The target is D-beta-hydroxybutyrate dehydrogenase from Geobacillus stearothermophilus.

Target sequence, which may be only part of the protein: MMEHRTALITGAARGIGYEVAKTLAEHGANVVLVDLRQEEVEQAARSLRELGYEAVGVKCDVTVEQEVKQAINEAVNRGALMLS

Starting nanobody (VHH) binder, numbered sequentially along the chain: QVQLQESGGGLVQAGGSLRLSCAASGRTDSIYRMGWFRQAPGKEREFVATIRWSDGSTYYTDSVKGRFTISRDNAKNTVYLQMNSLKPDDTAVYYCAARGRSSLANRPTEGYDYWGQGTQVTVSS

Predicted starting complex, target first:
């Protein structure tokens, strides 16, 4: 049950990651979409916002610790964090 | 623990412009979103526009897109609603509203726990 939680999803600009983010939003989660591809992840988040959901896209290279910390801080600032 | 004070309402001719302001005080560090709702006589209160505090992203109801602009002044904890090309159908009491960071809502139109007293906007033909 993702209702009223924030989920951080890696690889979320397209494909399976995007579909996971969309499904979690449909079940009540705020979603933070993370991907190395900045323009694509921003567009993916915009598409979820156009569907009426709270969504943000964050560029993050998951191999870089500082970028992972920044992405997690963004998710925590948006509410209780739930990682999938 | 957040107090909201609207200003800027009034009477304006159709086609004119008006700018509403909403100043927030109290626990303003807890604000996640601020926005505007309106209620016309005999109708239910409806969402107008909202801005997310962290990144300034905006969301509008369809009937005001292209005519209304929501913005914020970070230094003053104030949001504005610039209303252009006003129509008689825009006549309503406009309410400022805020969503705190503890809100459980996942849609920009929901989860507003703090409300101002409202300011009247009247658009004459």
């Amino acid at each position: 049950m993702m209702e009223h939680r924030t989920a951080l999803i890696t690889g979320a600009a397209r494909g399976i990651g995007y579909e996971v983010a969309k499904t979690l939003a449909e079940h009540g989660a705020n979603v933070v979409l993370v991907d190395l591809r900045q323009e694509e992840v921003e567009q993916a988040a915009r598409s979820l916002r156009e569907l009426g959901y709270e969504a943000v896209g964050v560029k993050c290279d998951v191999t870089v610790e500082q970028e992972v910390k920044q992405a997690i801080n963004e998710a925590v600032n948006r509410g209780a964090l739930m990682l999938s | 623990q957040v107090q909201l004070q609207e200003s800027g309402g009034g009477l304006v001719q159709a086609g004119g412009s008006l700018r509403l302001s909403c100043a927030a005080s109290g626990r303003t560090d807890s604000i996640y979103r601020m926005g505007w709702f309106r209620q016309a006589p005999g109708k239910e209160r409806e969402f107008v526009a909202t801005i997310r505090w962290s990144d300034g992203s905006t969301y509008y109801t369809d009937s005001v897109k292209g005519r209304f602009t929501i913005s914020r002044d970070n230094a003053k904890n104030t949001v504005y609603l610039q209303m252009n090309s006003l129509k008689p159908d825009d006549t309503a009491v406009y309410y400022c509203a805020a969503r705190g960071r503890s809100s459980l809502a996942n849609r920009p139109t929901e989860g507003y726990d703090y409300w101002g007293q409202g300011t009247q906007v009247t658009v004459s033909s």

Every structure and outcome here is a computed prediction, and none has been measured in the lab.

In round 1, R52→N + N106→E leaves the nanobody a weaker predicted binder. The pair removes a positive charge from its CDR2 loop and adds a negative one to CDR3. Neither the starting design nor the variant can be placed reliably on the target, so contacts cannot explain the drop. The starting design remains the template, the best design so far and the one on which the next substitution is made.

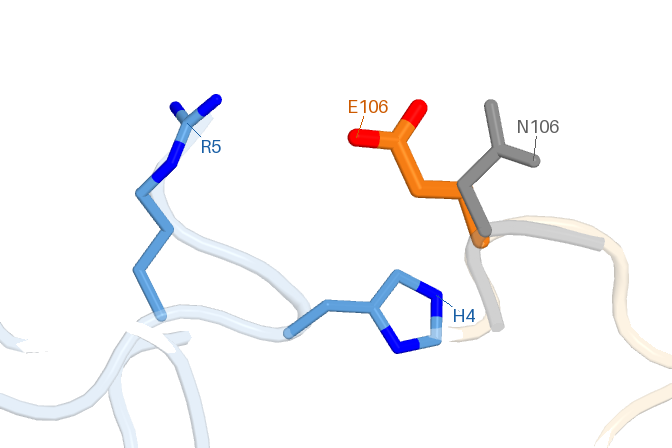
N106→E near target H4 and R5, with the old binder laid onto the new pose, the old side chain gray, the new one orange and target residues blue. Here and below, any dashes link polar atoms that lie close in one sampled model; only those that persist from model to model count as bonds in the text.

Round 2's Y59→K variant is predicted to bind the target worse. An aromatic ring in CDR2 gives way to a flexible, positively charged chain. Again there is no trustworthy pose before or after, so the cause is unclear, and the template keeps Y59.

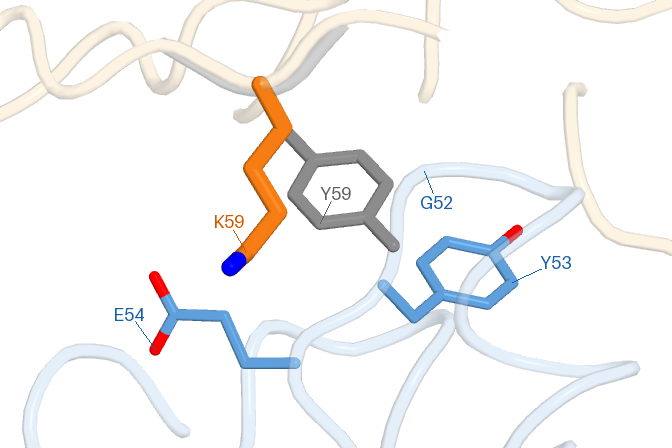
Y59→K near target G52, Y53 and E54, with the old binder laid onto the new pose.

In round 3, A105→P + P108→I is worth a look, because it greatly improves predicted binding. A credible pose appears, with the binder's I108 in CDR3 lying against target R49, G52, Y53 and E54, where a helix runs into a loop. Its backbone also forms a hydrogen bond with the backbone of G52. The binder's P105 only grazes target N30.

Isoleucine offers a branched hydrophobic surface and a backbone NH that proline lacks, while the new proline may stiffen CDR3 in a useful shape. The contacts point toward position 108, but the substitutions arrive together and neither can claim the gain alone. Both enter the template.

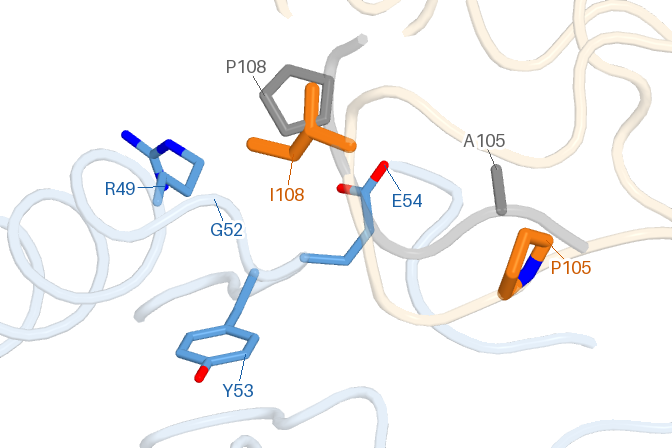
P108→I and A105→P, with target R49, G52, Y53 and E54.

Round 4 tries S54→G, which makes for a weaker predicted binder. The binder's S54, in CDR2, rests against target R78 and hydrogen-bonds to its backbone, whereas glycine makes no lasting contact. The binder's R52 also loses its salt bridge to target E54, although it escapes the like charge of target R49 and meets V56. The binder's R107 picks up contacts with target L51 and G52. The lost polar interactions seem to outweigh these gains, and the template is unchanged.

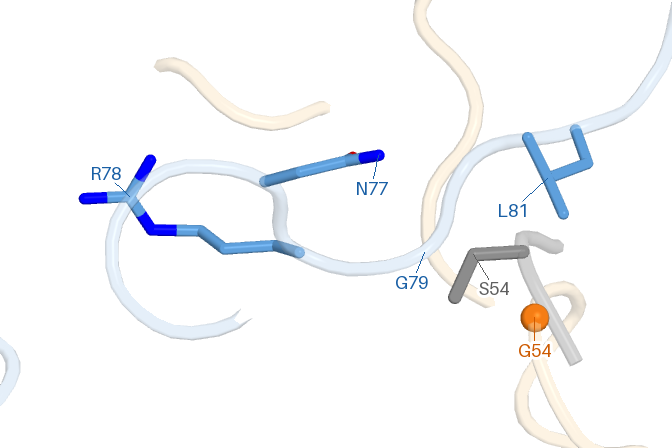
S54→G, with target N77, R78, G79 and L81.

The S103→T variant of round 5 is expected to bind far worse. The binder's S103 has no stable contact with the target, yet one extra methyl group leaves the complex without a reliable pose. Threonine's branching may disturb the shape of CDR3, though the contacts cannot show this. S103 stays.

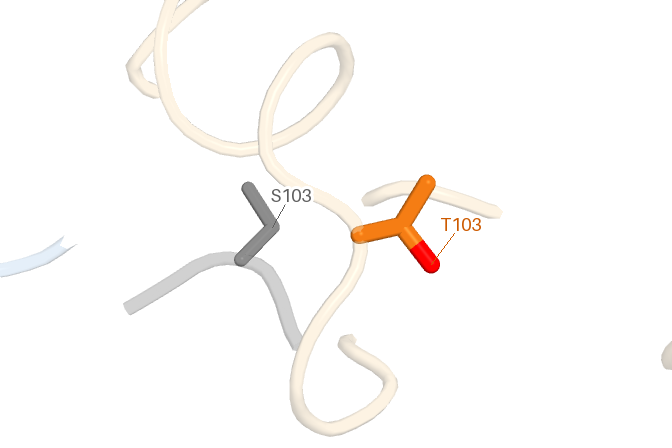
S103→T, with the variant laid onto the earlier pose and no target residue near enough to draw.

In round 6, T109→I deserves a look, because it severely impairs modelled binding. The binder's T109 does not consistently touch the target either, and again the pose becomes uncertain. Its small polar side chain may help position the neighboring I108, a job that a larger, greasier one might not do. The substitution is dropped.

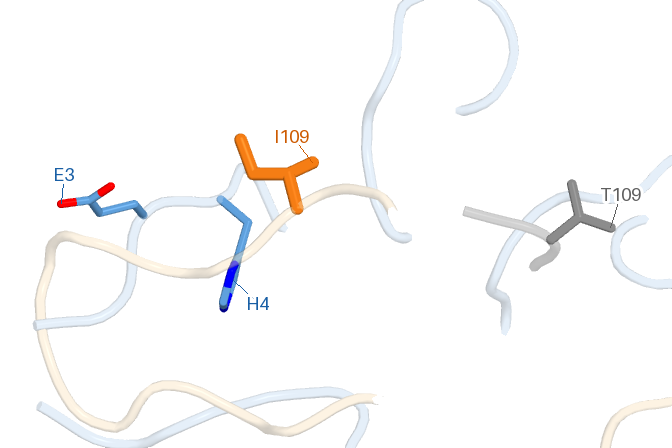
T109→I near target E3 and H4, with the variant laid onto the earlier pose.

In round 7, S57→D leaves the nanobody a stronger predicted binder. The serine in CDR2 has no steady partner, but aspartate reaches target R49, sitting against it and forming a salt bridge. Elsewhere, the binder's R107 gains contact with target G52, its R99 loses a salt bridge to target E54, and its R33 comes close to the like charge of target R49. Giving that target arginine a negative partner apparently more than covers the costs. D57 joins the template.

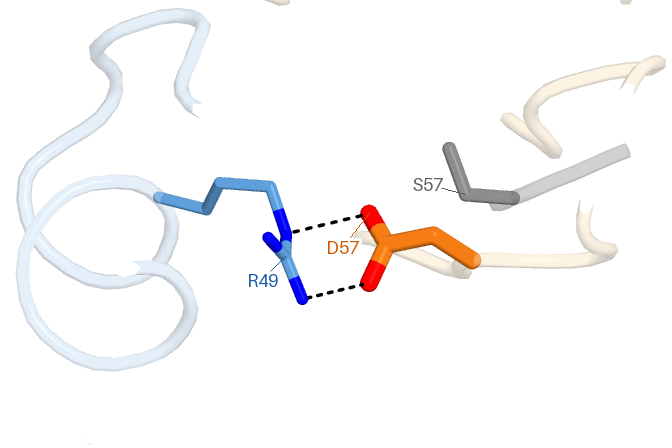
S57→D, with target R49.

Round 8's I108→V variant is computed to bind worse. Valine keeps the backbone hydrogen bond to target G52 and still touches G52 and E54, but it is one carbon shorter and no longer reaches R49 or Y53. The binder's Y32 also lets go of target E54, and its Y59 of target R49, while its R99 regains the salt bridge to E54. This suggests that isoleucine's extra reach matters in its own right, perhaps by seating the surrounding loops. I108 is retained.

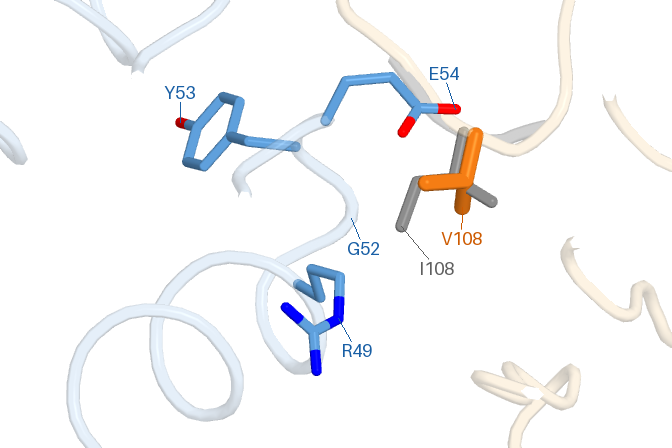
I108→V, with target R49, G52, Y53 and E54.

In round 9, R99→Y + N106→E merits attention, because it sharply weakens predicted binding. In the template, R99 only brushes target E54, but N106 is closely engaged. It hydrogen-bonds to the backbone of target A25 and A29, nestles against G28, A29 and N30, and pairs backbone to backbone with E54. The variant has no dependable pose.

Asparagine's amide can donate hydrogen bonds to backbone carbonyls, which the longer, negatively charged glutamate cannot. That makes N106→E a plausible cause, though the tyrosine may contribute too. Neither is kept.

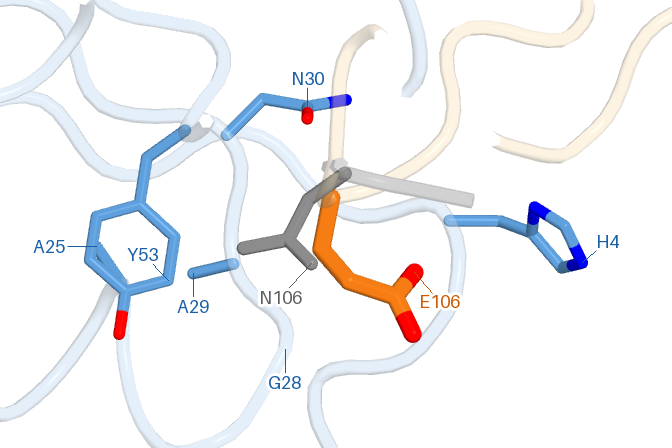
N106→E, with target H4, A25, G28, A29, N30 and Y53.

Round 10 brings Y32→F, which leaves an about equally good binder in the prediction. The binder's Y32, in CDR1, leans on target E54 and hydrogen-bonds to it. Phenylalanine preserves the ring contact and gives up the bond, so the hydroxyl seems to add little here. With nothing gained, the template keeps Y32.

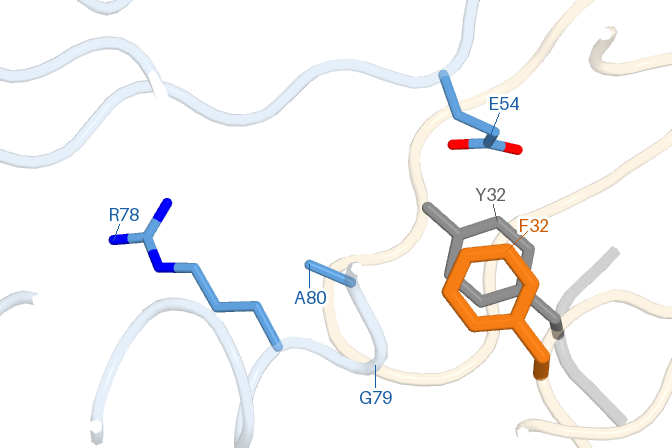
Y32→F, with target E54, R78, G79 and A80.

The Y32→H + R107→L variant of round 11 is predicted to bind far worse. Beforehand, the binder's Y32 engages target E54, and its R107 lies along target G52 and Y53. Afterward, no convincing pose remains. Since losing the hydroxyl alone is tolerated, the trouble may lie in histidine's smaller, more polar ring, in the loss of arginine's length and charge, or in both. The template stands.

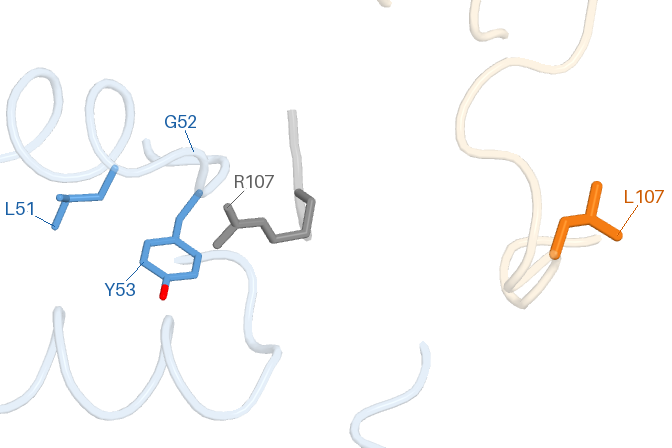
R107→L near target L51, G52 and Y53, with the variant laid onto the earlier pose.

In round 12, S54→G is worth a second look, because it now improves predicted binding. In the template carrying D57, S54 no longer has a steady hold on the target, so there is less to lose than in round 4. Glycine itself only skims target N77 and R78, but the binder's D55 settles against R78. The binder's Y32 reaches target L81 and hydrogen-bonds to the backbone of G79, and its R33 no longer sits close to target R49.

Glycine's flexibility may let the neighboring residues fit better once the serine has no job to do. The same substitution can thus go opposite ways in templates that differ by one residue. G54 is carried forward.

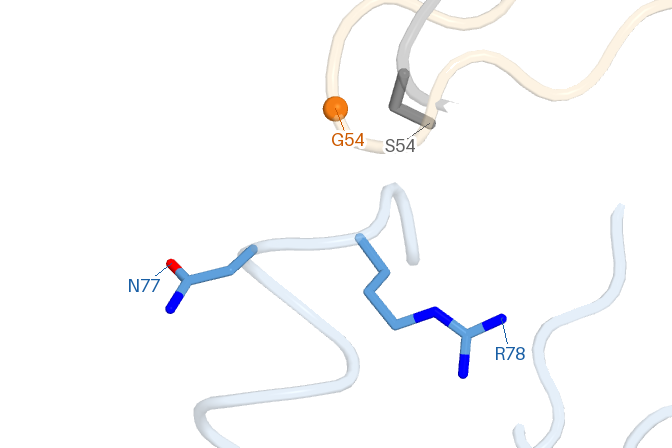
S54→G, with target N77 and R78.

In round 13, D57→Q yields a weaker predicted binder. Glutamine still lies against target R49 but, being neutral, cannot form the salt bridge. The binder's Y32 also loses touch with target L81, and its Y59 with target E50. Serine and glutamine both trail aspartate here, which suggests that the negative charge is what counts. D57 stays.

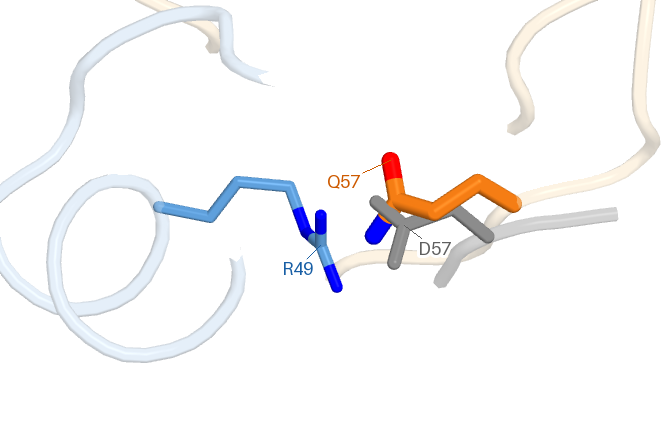
D57→Q, with target R49.

Round 14's S103→T + E110→G variant is expected to bind far worse. The binder's S103 makes only glancing contact with target L81 and its E110 has no regular partner, yet the variant cannot be placed with confidence. Direct contacts do not account for this. S103→T is damaging alone in round 5 and may be enough here too, so the effect of the glycine remains unknown. Both are discarded.

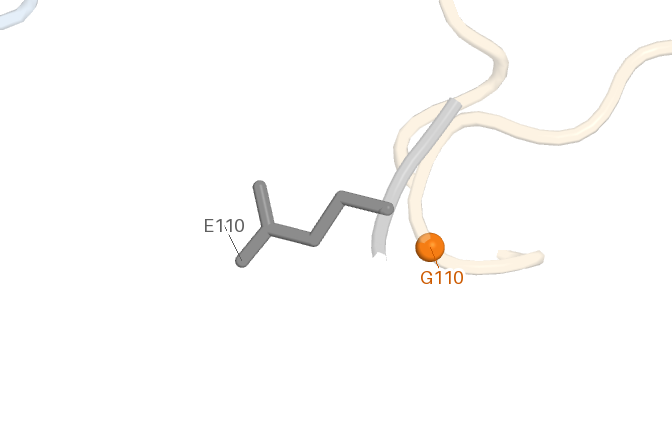
E110→G, with the variant laid onto the earlier pose and no target residue near enough to draw.

In round 15, R107→Y is worth examining, because it greatly impairs modelled binding. The binder's R107 rests on target Y53, and with tyrosine in its place the pose is no longer reliable. Arginine is long, flexible and positively charged, qualities that can suit an aromatic neighbor. Neither tyrosine nor the leucine of round 11 offers that combination, which may explain both results. The template keeps R107.

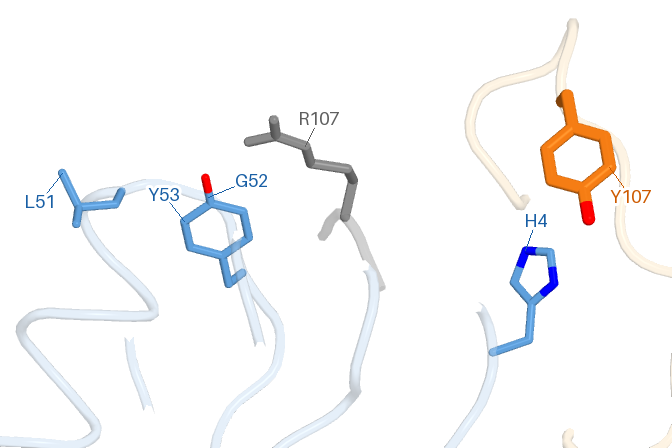
R107→Y near target H4, L51, G52 and Y53, with the variant laid onto the earlier pose.

In round 16, T109→S + D113→R leaves the nanobody a much weaker predicted binder. Neither original CDR3 residue holds a steady contact with the target, so the interface does not explain why the pose becomes uncertain. Reversing the charge at 113 or trimming the side chain at 109 could upset the loop's internal support. Neither substitution is adopted.

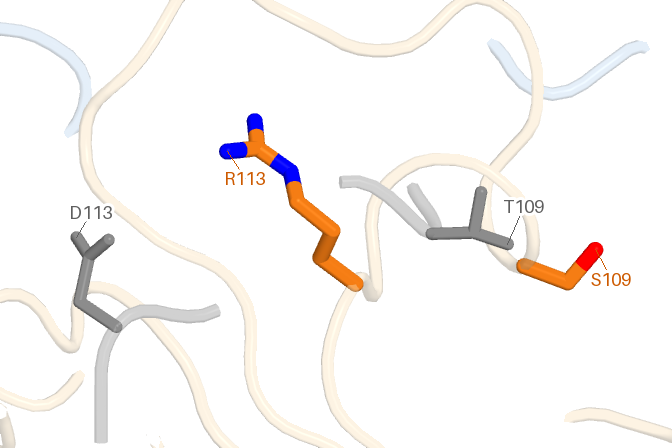
T109→S and D113→R, with no target residue near enough to draw.

The best design overall is the template from round 12, carrying S54→G + S57→D + A105→P + P108→I. It is predicted to bind far better than the starting design, with moderate confidence in the modelled interface.

Final sequence: QVQLQESGGGLVQAGGSLRLSCAASGRTDSIYRMGWFRQAPGKEREFVATIRWGDGDTYYTDSVKGRFTISRDNAKNTVYLQMNSLKPDDTAVYYCAARGRSSLPNRITEGYDYWGQGTQVTVSS

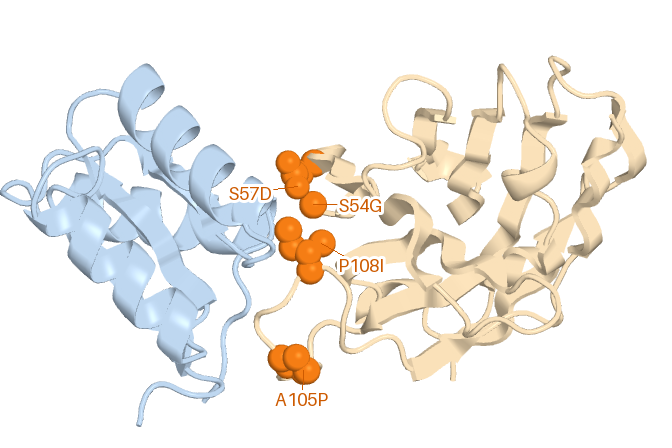
The whole final complex, with the target pale blue, the binder pale orange and the side chains that differ from the start shown as orange spheres.

The predictions favor a binder whose CDR3 fits closely against the target stretch from R49 to E54. At binder position 108, that means a hydrophobic side chain with isoleucine's reach, supported by a backbone hydrogen bond to target G52 and tested here only alongside P105. Arginine is favored at binder position 107, against target Y53. Asparagine at 106 supplies hydrogen bonds to the target backbone at A25 and A29, although it is never varied alone.

Around this core, the predictions favor complementary charges. A negative side chain at binder position 57 pairs with target R49, and the binder's D55 pairs with target R78, while its R33, R52 and R99 all form salt bridges to target E54. Aromatic rings at binder positions 32 and 59 add packing, with phenylalanine about as good as tyrosine at 32 in the template where it is tried. Glycine at binder position 54 helps only once D57 is present.

The changes to avoid in the binder are shortening I108, neutralizing D57, replacing R107 with tyrosine and, less certainly, putting glutamate at 106. The predictions also favor leaving S103 and T109 alone: they hardly meet the target, yet a single substitution at either is enough to lose a reliable pose.